# Substitutions in a minibinder against a Micrococcales acetyltransferase

Target acetyltransferase: MEFPSQISIGNNVFLNRGTLLTARAPISVGDDCLIGPYSIVNSGDHSFDTLDTPIRKQKHKFSAISIGRDVWIGAHVTILRGVTIGDGAVIAAGSVVRDDVSPKTVVAGVPARPVKLRGE

Starting minibinder: SELLRAVVQTNYDAIQQQLAEAKASGSKFEKRGTIMDVNKLLEVFPNDMSDEMRGKLEALIAEARQ

Backbone model:
Amino acid sequence: MEFPSQISIGNNVFLNRGTLLTARAPISVGDDCLIGPYSIVNSGDHSFDTLDTPIRKQKHKFSAISIGRDVWIGAHVTILRGVTIGDGAVIAAGSVVRDDVSPKTVVAGVPARPVKLRGE
Amino acid sequence: SELLRAVVQTNYDAIQQQLAEAKASGSKFEKRGTIMDVNKLLEVFPNDMSDEMRGKLEALIAEARQ
């Protein structure tokens, strides 16, 4: 873990095999979260905003990730920089989360889209 | 809905693989994680799976407890 002071993990959080939190900007995980195996939380990426410069030479973009309380993240999920995941949200296995997820919302897919609300 | 059943199937497939890996490593921690994931799948999608799929999920719990 390269920047440990930038990762905050609440109480009663279960991180399955192979989970990776790559904190180039702050990553917070609220209480009672369950994160499935091989899921990645990455608060930074390479820039690709210009066509005249190779991606490796473009500067990195960093943006904090906030995961609320009682969130279930399935297996093989990718959470991209700048995403806020609301309390009680569910990220289905195999999803790539590019956009914020509202509380108690179940999202799925690449890119992840709402598919239902919890309790419905 | 067909979409929600596909989501359930994808999560089941991932959990089944998770259990296979937990058994291969002999890890009680990973078996517990498997049980927690199955319980979440049952909780979140109570009306979005067949009786057959529910039985498969319950069987995974029983297997993980062995």

All structures, and all gains or losses in binding, were computed rather than measured.

## Round 1: Val7→Leu

Val7, in the binder's first helix, rested against Ala108 on a target strand. With Val7→Leu, binding dropped sharply, per the model. Leucine kept that contact and also reached the target's Val115, so the contacts did not explain the loss. The longer side chain may have fitted the space poorly.

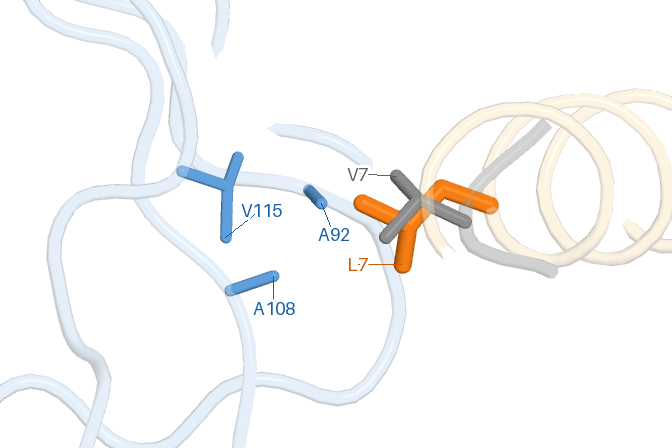
Val7→Leu beside target Ala92, Ala108 and Val115, with the old side chain gray, the new one orange and target residues blue. These views use one predicted model apiece and draw its polar contacts as dashes; a bond that most other predictions lack is treated as absent in the text.

## Round 2: Gly33→Tyr + Met36→Tyr

In the binder's second helix, Gly33 grazed the target's Phe14 and Asn16, while Met36 packed against its Phe14 and Leu34. Predicted target engagement after Gly33→Tyr + Met36→Tyr was greatly reduced relative to the parent sequence. The binder could no longer be placed reliably. Two bulky rings a helical turn apart may have crowded this surface, though either alone could have been responsible.

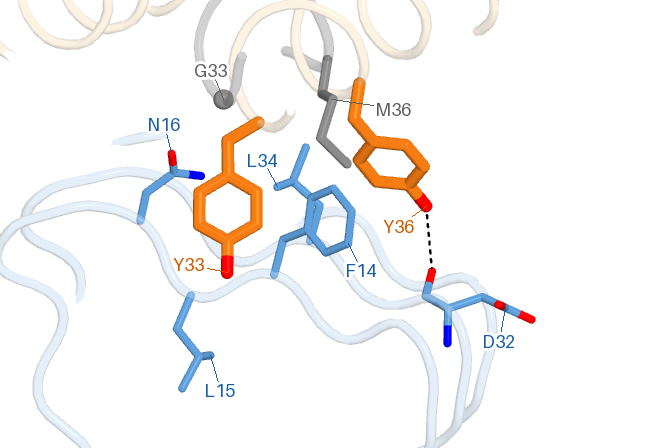
Gly33→Tyr + Met36→Tyr near target Phe14, Asn16 and Leu34.

## Round 3: Gly33→Gln + Asp37→Gln

A turn beyond Gly33, the binder's Asp37 hydrogen-bonded to the target's Trp72. After Gly33→Gln + Asp37→Gln, the binder was predicted to bind as before, and the parent sequence stayed. Gln33 lay against target Phe14 and Asn16, hydrogen-bonding to the latter, while Gln37 traded the Trp72 bond for packing on target Leu34. Gains and losses may have cancelled.

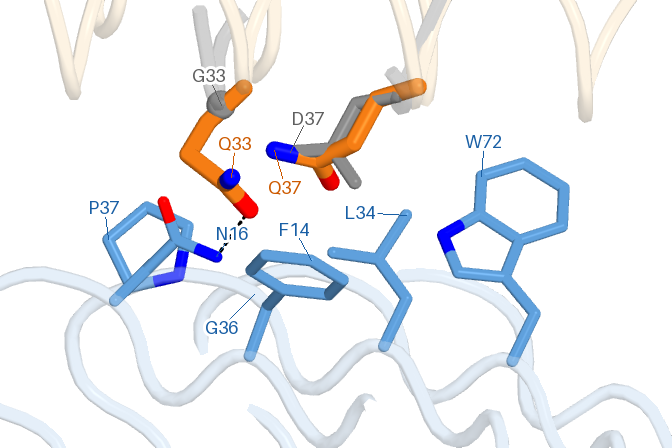
Gly33→Gln + Asp37→Gln with target Phe14, Asn16, Leu34 and Trp72.

## Round 4: Arg32→Gln + Glu43→Tyr

On the second helix, the binder's Arg32 leaned on target Phe14, and its Glu43 formed a salt bridge with target Arg118. The main finding for Arg32→Gln + Glu43→Tyr was a much weaker predicted interaction. No dependable bound arrangement emerged. Tyrosine cannot supply glutamate's negative charge, which offered a plausible cause, but the shortening at position 32 may also have mattered.

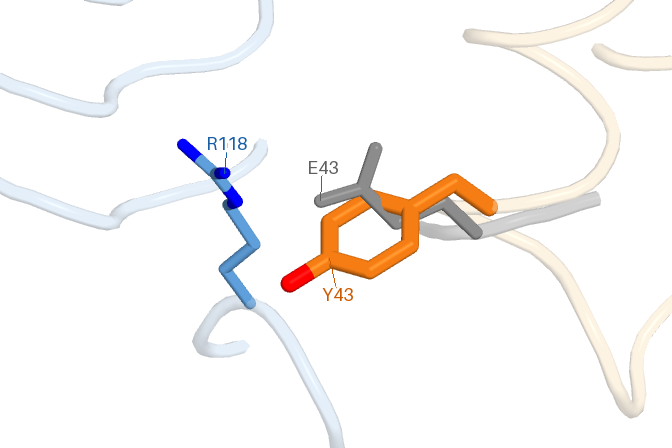
Glu43→Tyr beside target Arg118.

## Round 5: Asp37→Pro + Lys40→Asp

The binder's Asp37 and Lys40 both touched target Trp72. Lys40 also formed a salt bridge with target Asp70, while lying near the like charge of target Arg118. With Asp37→Pro + Lys40→Asp, modelled binding fell steeply, and the binder's placement became uncertain. Proline lacks the backbone NH that a helix relies on, and aspartate would repel Asp70, so either substitution could have done the damage.

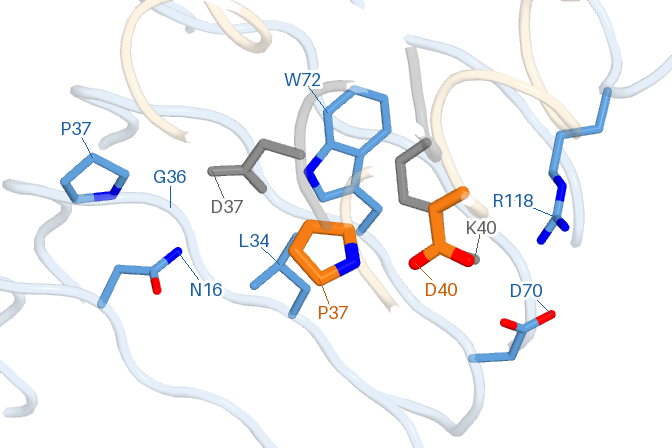
Asp37→Pro + Lys40→Asp near target Asp70, Trp72 and Arg118.

## Round 6: Phe29→Val

Phe29, early in the binder's second helix, packed against Phe14 in a target loop. Phe29→Val improved predicted engagement and was carried into the parent sequence. Valine still touched Phe14, and the binder's Asp37 gained packing on target Leu34. The smaller hydrophobic side chain perhaps let the helix settle more comfortably against the target.

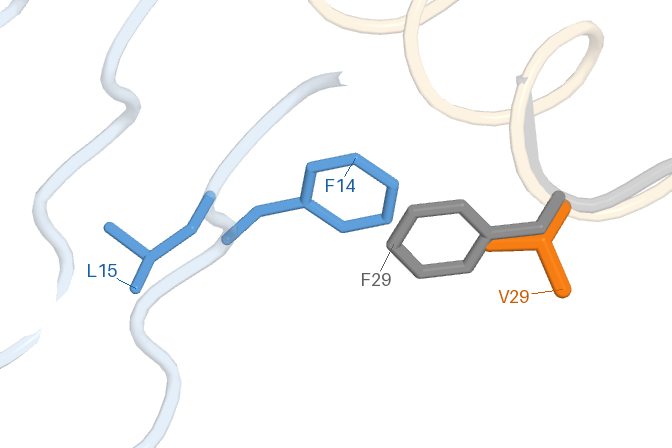
Phe29→Val beside target Phe14 and Leu15.

## Round 7: Leu4→Met

Near the start of the first helix, the binder's Leu4 lay against Val115 and Lys116 on a target strand. After Leu4→Met, the binder was expected to bind far more loosely. Methionine retained only Val115. Farther away, binder Glu21 stopped packing on target Tyr38, and binder Asp37 on target Leu34. Leucine's branched shape may have helped seat the binder in a way that a flexible, unbranched chain could not.

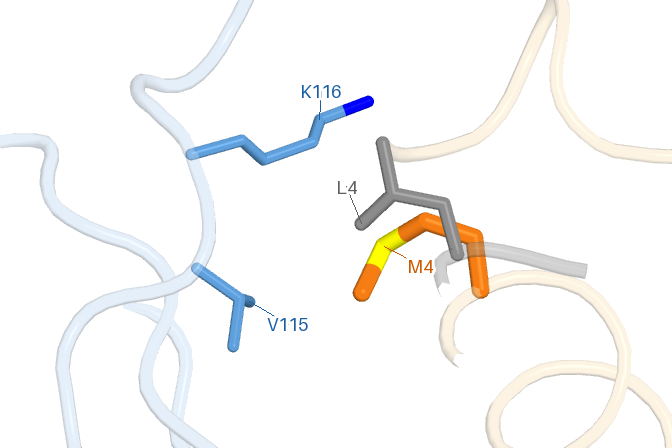
Leu4→Met beside target Val115 and Lys116.

## Round 8: Leu3→Ala + Leu4→Phe

The binder's Leu3 shared target Val115 with Leu4, which also touched target Lys116. Leu3→Ala + Leu4→Phe greatly weakened the predicted interaction. Phe4 kept leucine's partners, but Ala3 made no lasting contact. Binder Asn11, Ser25 and Asp37 also lost contacts with target Ala93, Arg17 and Leu34, respectively. Such scattered losses suggested that reshaping this end of the helix had shifted the whole binder.

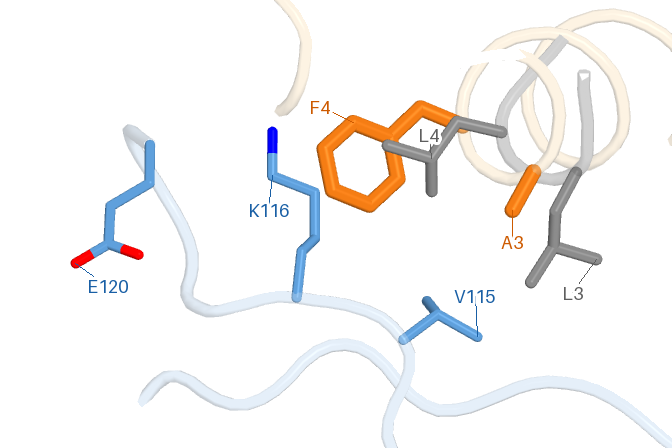
Leu3→Ala + Leu4→Phe near target Val115, Lys116 and Glu120.

## Round 9: Asn11→Glu + Asp37→Ser

Asn11, in the binder's first helix, packed on target Ala93 and hydrogen-bonded to its backbone. Binder Asp37 touched target Leu34 and bonded to Trp72. With Asn11→Glu + Asp37→Ser, binding rose, per the model, and both substitutions joined the parent sequence.

Glu11 preserved the Ala93 contacts and extended to Trp72, whereas Ser37 only brushed the target. Binder Glu21 and Val44 gained packing on target Arg17 and Arg118, respectively. Glutamate's extra reach may have helped, as might removing a charge beside Leu34, but the effects were not separated.

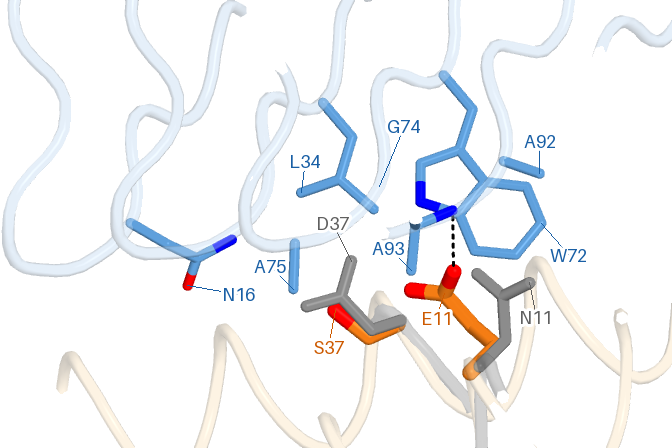
Asn11→Glu + Asp37→Ser with target Leu34, Trp72 and Ala93.

## Round 10: Glu30→Lys

Glu30, in the binder's second helix, lay along target Arg17 and formed a salt bridge with it. Under Glu30→Lys, computed engagement was far below that of the parent sequence. Lysine found no stable partner, probably because its positive charge was repelled by the arginine. The first helix gained contacts around target Ala92, Ala93 and Gly74, but binder Leu3 and Leu4 lost their hold on the target strand.

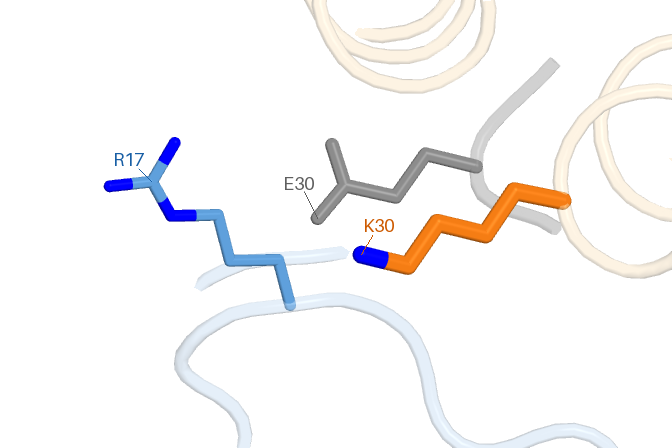
Glu30→Lys beside target Arg17.

## Round 11: Leu4→Gln + Glu21→Gln

Binder Leu4 covered target Val115 and Lys116. Farther along the first helix, Glu21 packed on target Arg17 and Tyr38, forming a salt bridge with the former and a hydrogen bond with the latter. After Leu4→Gln + Glu21→Gln, the binder was predicted to bind more loosely. Gln4 still touched Lys116 but exchanged packing on Val115 for a bond to its backbone. Gln21 kept Tyr38 and lost Arg17. The hydrogen bonds apparently did not make up for the lost hydrophobic packing or charge pairing.

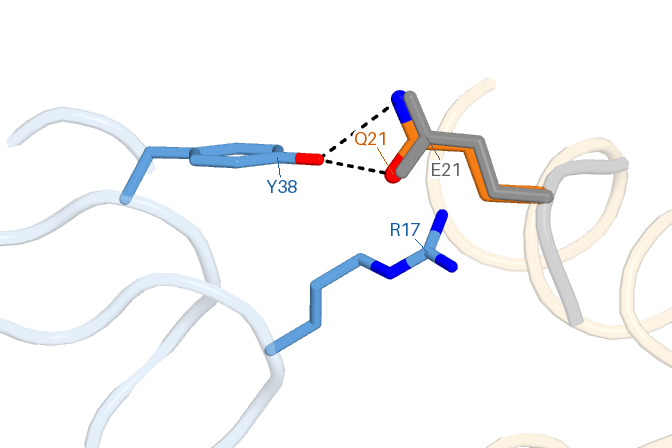
Glu21→Gln beside target Arg17 and Tyr38.

## Round 12: Leu3→Met

The binder's Leu3 rested on target Val115. The lesson of Leu3→Met was that it left the predicted interaction essentially alone, and it was not adopted. Methionine made the same contact, suggesting that position 3 was less particular about hydrophobic shape than position 4.

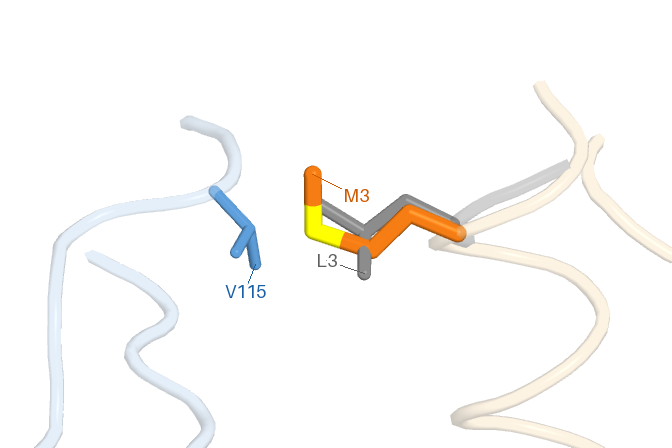
Leu3→Met beside target Val115.

## Round 13: Gly33→Leu + Leu41→Ala

In the second helix, binder Gly33 had little contact with target Phe14 and Asn16, while binder Leu41 packed on target Trp72. With Gly33→Leu + Leu41→Ala, modelled binding rose, and the pair entered the parent sequence.

Leu33 packed against Phe14 and Asn16, and Ala41 only skimmed Trp72. Binder Val29, Lys40 and Val44 lost packing on target Phe14, Leu34 and Arg118, respectively. Leucine may have filled a gap and steadied the helix, which glycine tends to loosen. However, glutamine had reached the same residues without a net gain in round 3, and the smaller residue at 41 could also have contributed.

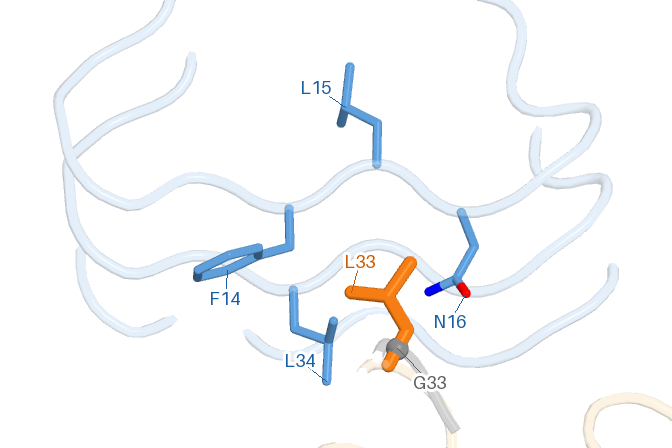
Gly33→Leu near target Phe14, Asn16 and Leu34.

## Round 14: Val44→Ala + Phe45→Leu

At the end of the second helix, binder Val44 packed on target Trp72 and Val90 and made a backbone hydrogen bond to Lys116. Phe45, in the binder's following loop, touched target Trp72, Val106 and Lys116. Val44→Ala + Phe45→Leu markedly reduced predicted engagement. Ala44 retained only Trp72, and Leu45 had no persistent contact. The smaller side chains probably left this largely hydrophobic patch underfilled.

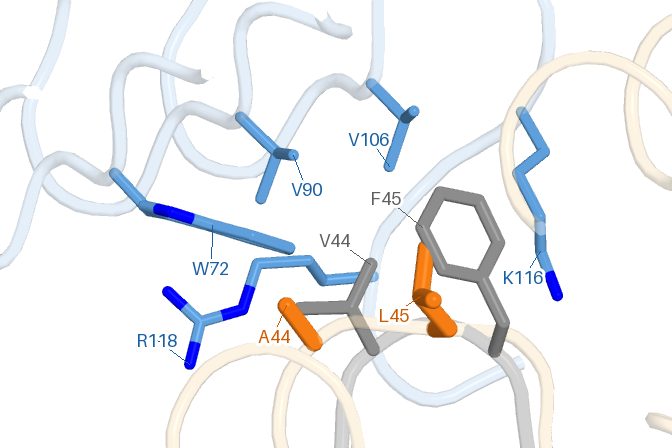
Val44→Ala + Phe45→Leu with target Trp72, Val90, Val106 and Lys116.

## Round 15: Leu4→Asp + Ser37→Ala

Binder Leu4 sat against target Val115 and Lys116, while binder Ser37 lightly touched target Leu34 and Trp72. After Leu4→Asp + Ser37→Ala, the binder was expected to bind much more weakly. Ala37 behaved like serine, but Asp4 hardly reached Val115 and formed no salt bridge with Lys116. Binder Val44 and Pro46 gained contacts around target Arg118 and Gly119, while binder Phe45 left Trp72. The short, charged residue at position 4 seemed the likelier cause.

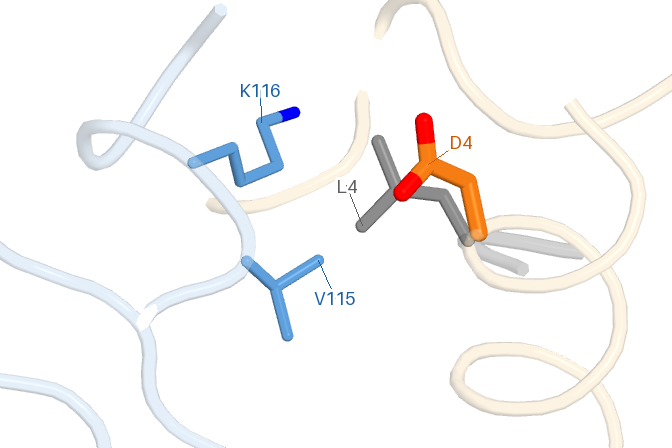
Leu4→Asp beside target Val115 and Lys116.

## Round 16: Ser25→Asn

Ser25, late in the binder's first helix, hydrogen-bonded to target Arg17. Ser25→Asn left the predicted interaction about the same, so the parent sequence was retained. Asparagine lost the bond and only grazed the arginine. The bond probably added little while binder Glu21 and Glu30 were available to pair with Arg17.

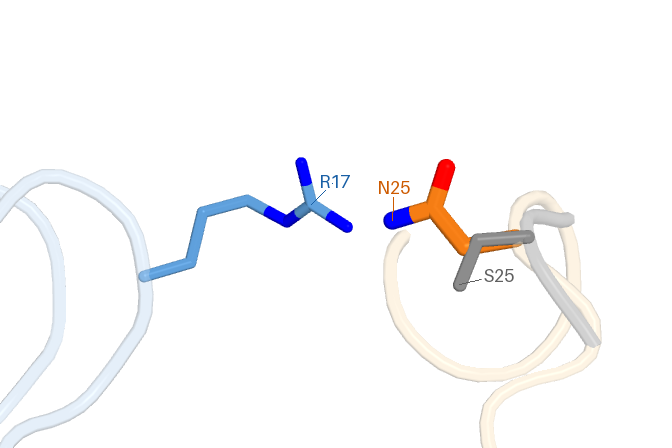
Ser25→Asn beside target Arg17.

## Round 17: Leu4→Gly + Glu30→Gln

Binder Leu4 packed on target Val115 and Lys116, and binder Glu30 paired with target Arg17. With Leu4→Gly + Glu30→Gln, binding dropped, per the model. Gly4 made no sustained contact, Gln30 touched Arg17 without a salt bridge, and binder Ser25 lost its bond to that arginine. Either substitution could have been costly, although the contacts did not explain why this pair fared less badly than Leu4→Met alone.

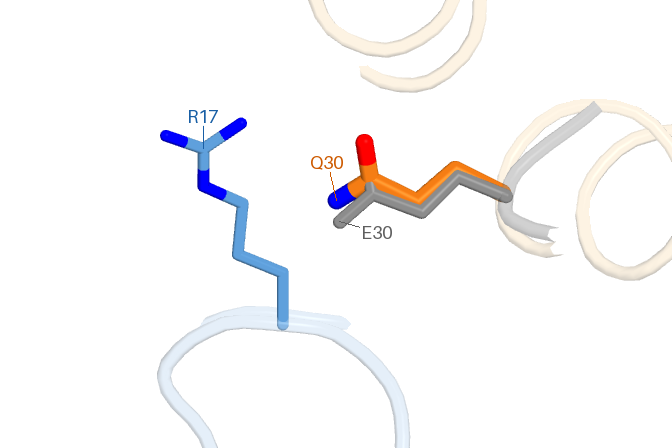
Glu30→Gln beside target Arg17.

## The final design

The best design came from round 13 and carried Asn11→Glu + Phe29→Val + Gly33→Leu + Asp37→Ser + Leu41→Ala. It was predicted to bind far better than the starting sequence, with a confidently modelled interface.

Final minibinder: SELLRAVVQTEYDAIQQQLAEAKASGSKVEKRLTIMSVNKALEVFPNDMSDEMRGKLEALIAEARQ

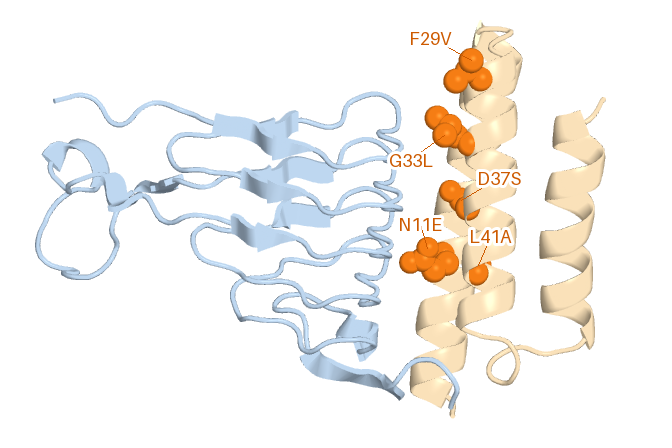
The final complex, with the target pale blue, the binder pale orange and side chains that differ from the start shown as orange spheres.

## What the predictions favor against this target

The predictions favored well-fitted hydrophobic side chains along the target's strands. Binder position 4, against Val115 and Lys116, did best with leucine, and every variant replacing it fared worse. Position 3 accepted leucine or methionine, while position 7 preferred valine to leucine. Binder Val44 and Phe45 together covered target Trp72, Val90 and Val106.

Around target Phe14, the preferred binder had a small valine at 29, leucine at 33 and methionine at 36. Near target Trp72, it combined Glu11, which also bonded to the Ala93 backbone, with small residues at 37 and 41. Of the adopted substitutions, only Phe29→Val was tested alone.

The predictions also favored complementary charges: binder Glu21 and Glu30 facing target Arg17, binder Lys40 facing Asp70, and binder Glu43 facing Arg118. Binder Asp48 paired with target Lys116, and binder Gln18 bonded to target Asn16, though neither was varied.

The changes to avoid were a positive charge facing Arg17, loss of these charge pairs, paired tyrosines at 33 and 36, shrinking 44 and 45 together and, probably, proline within the second helix.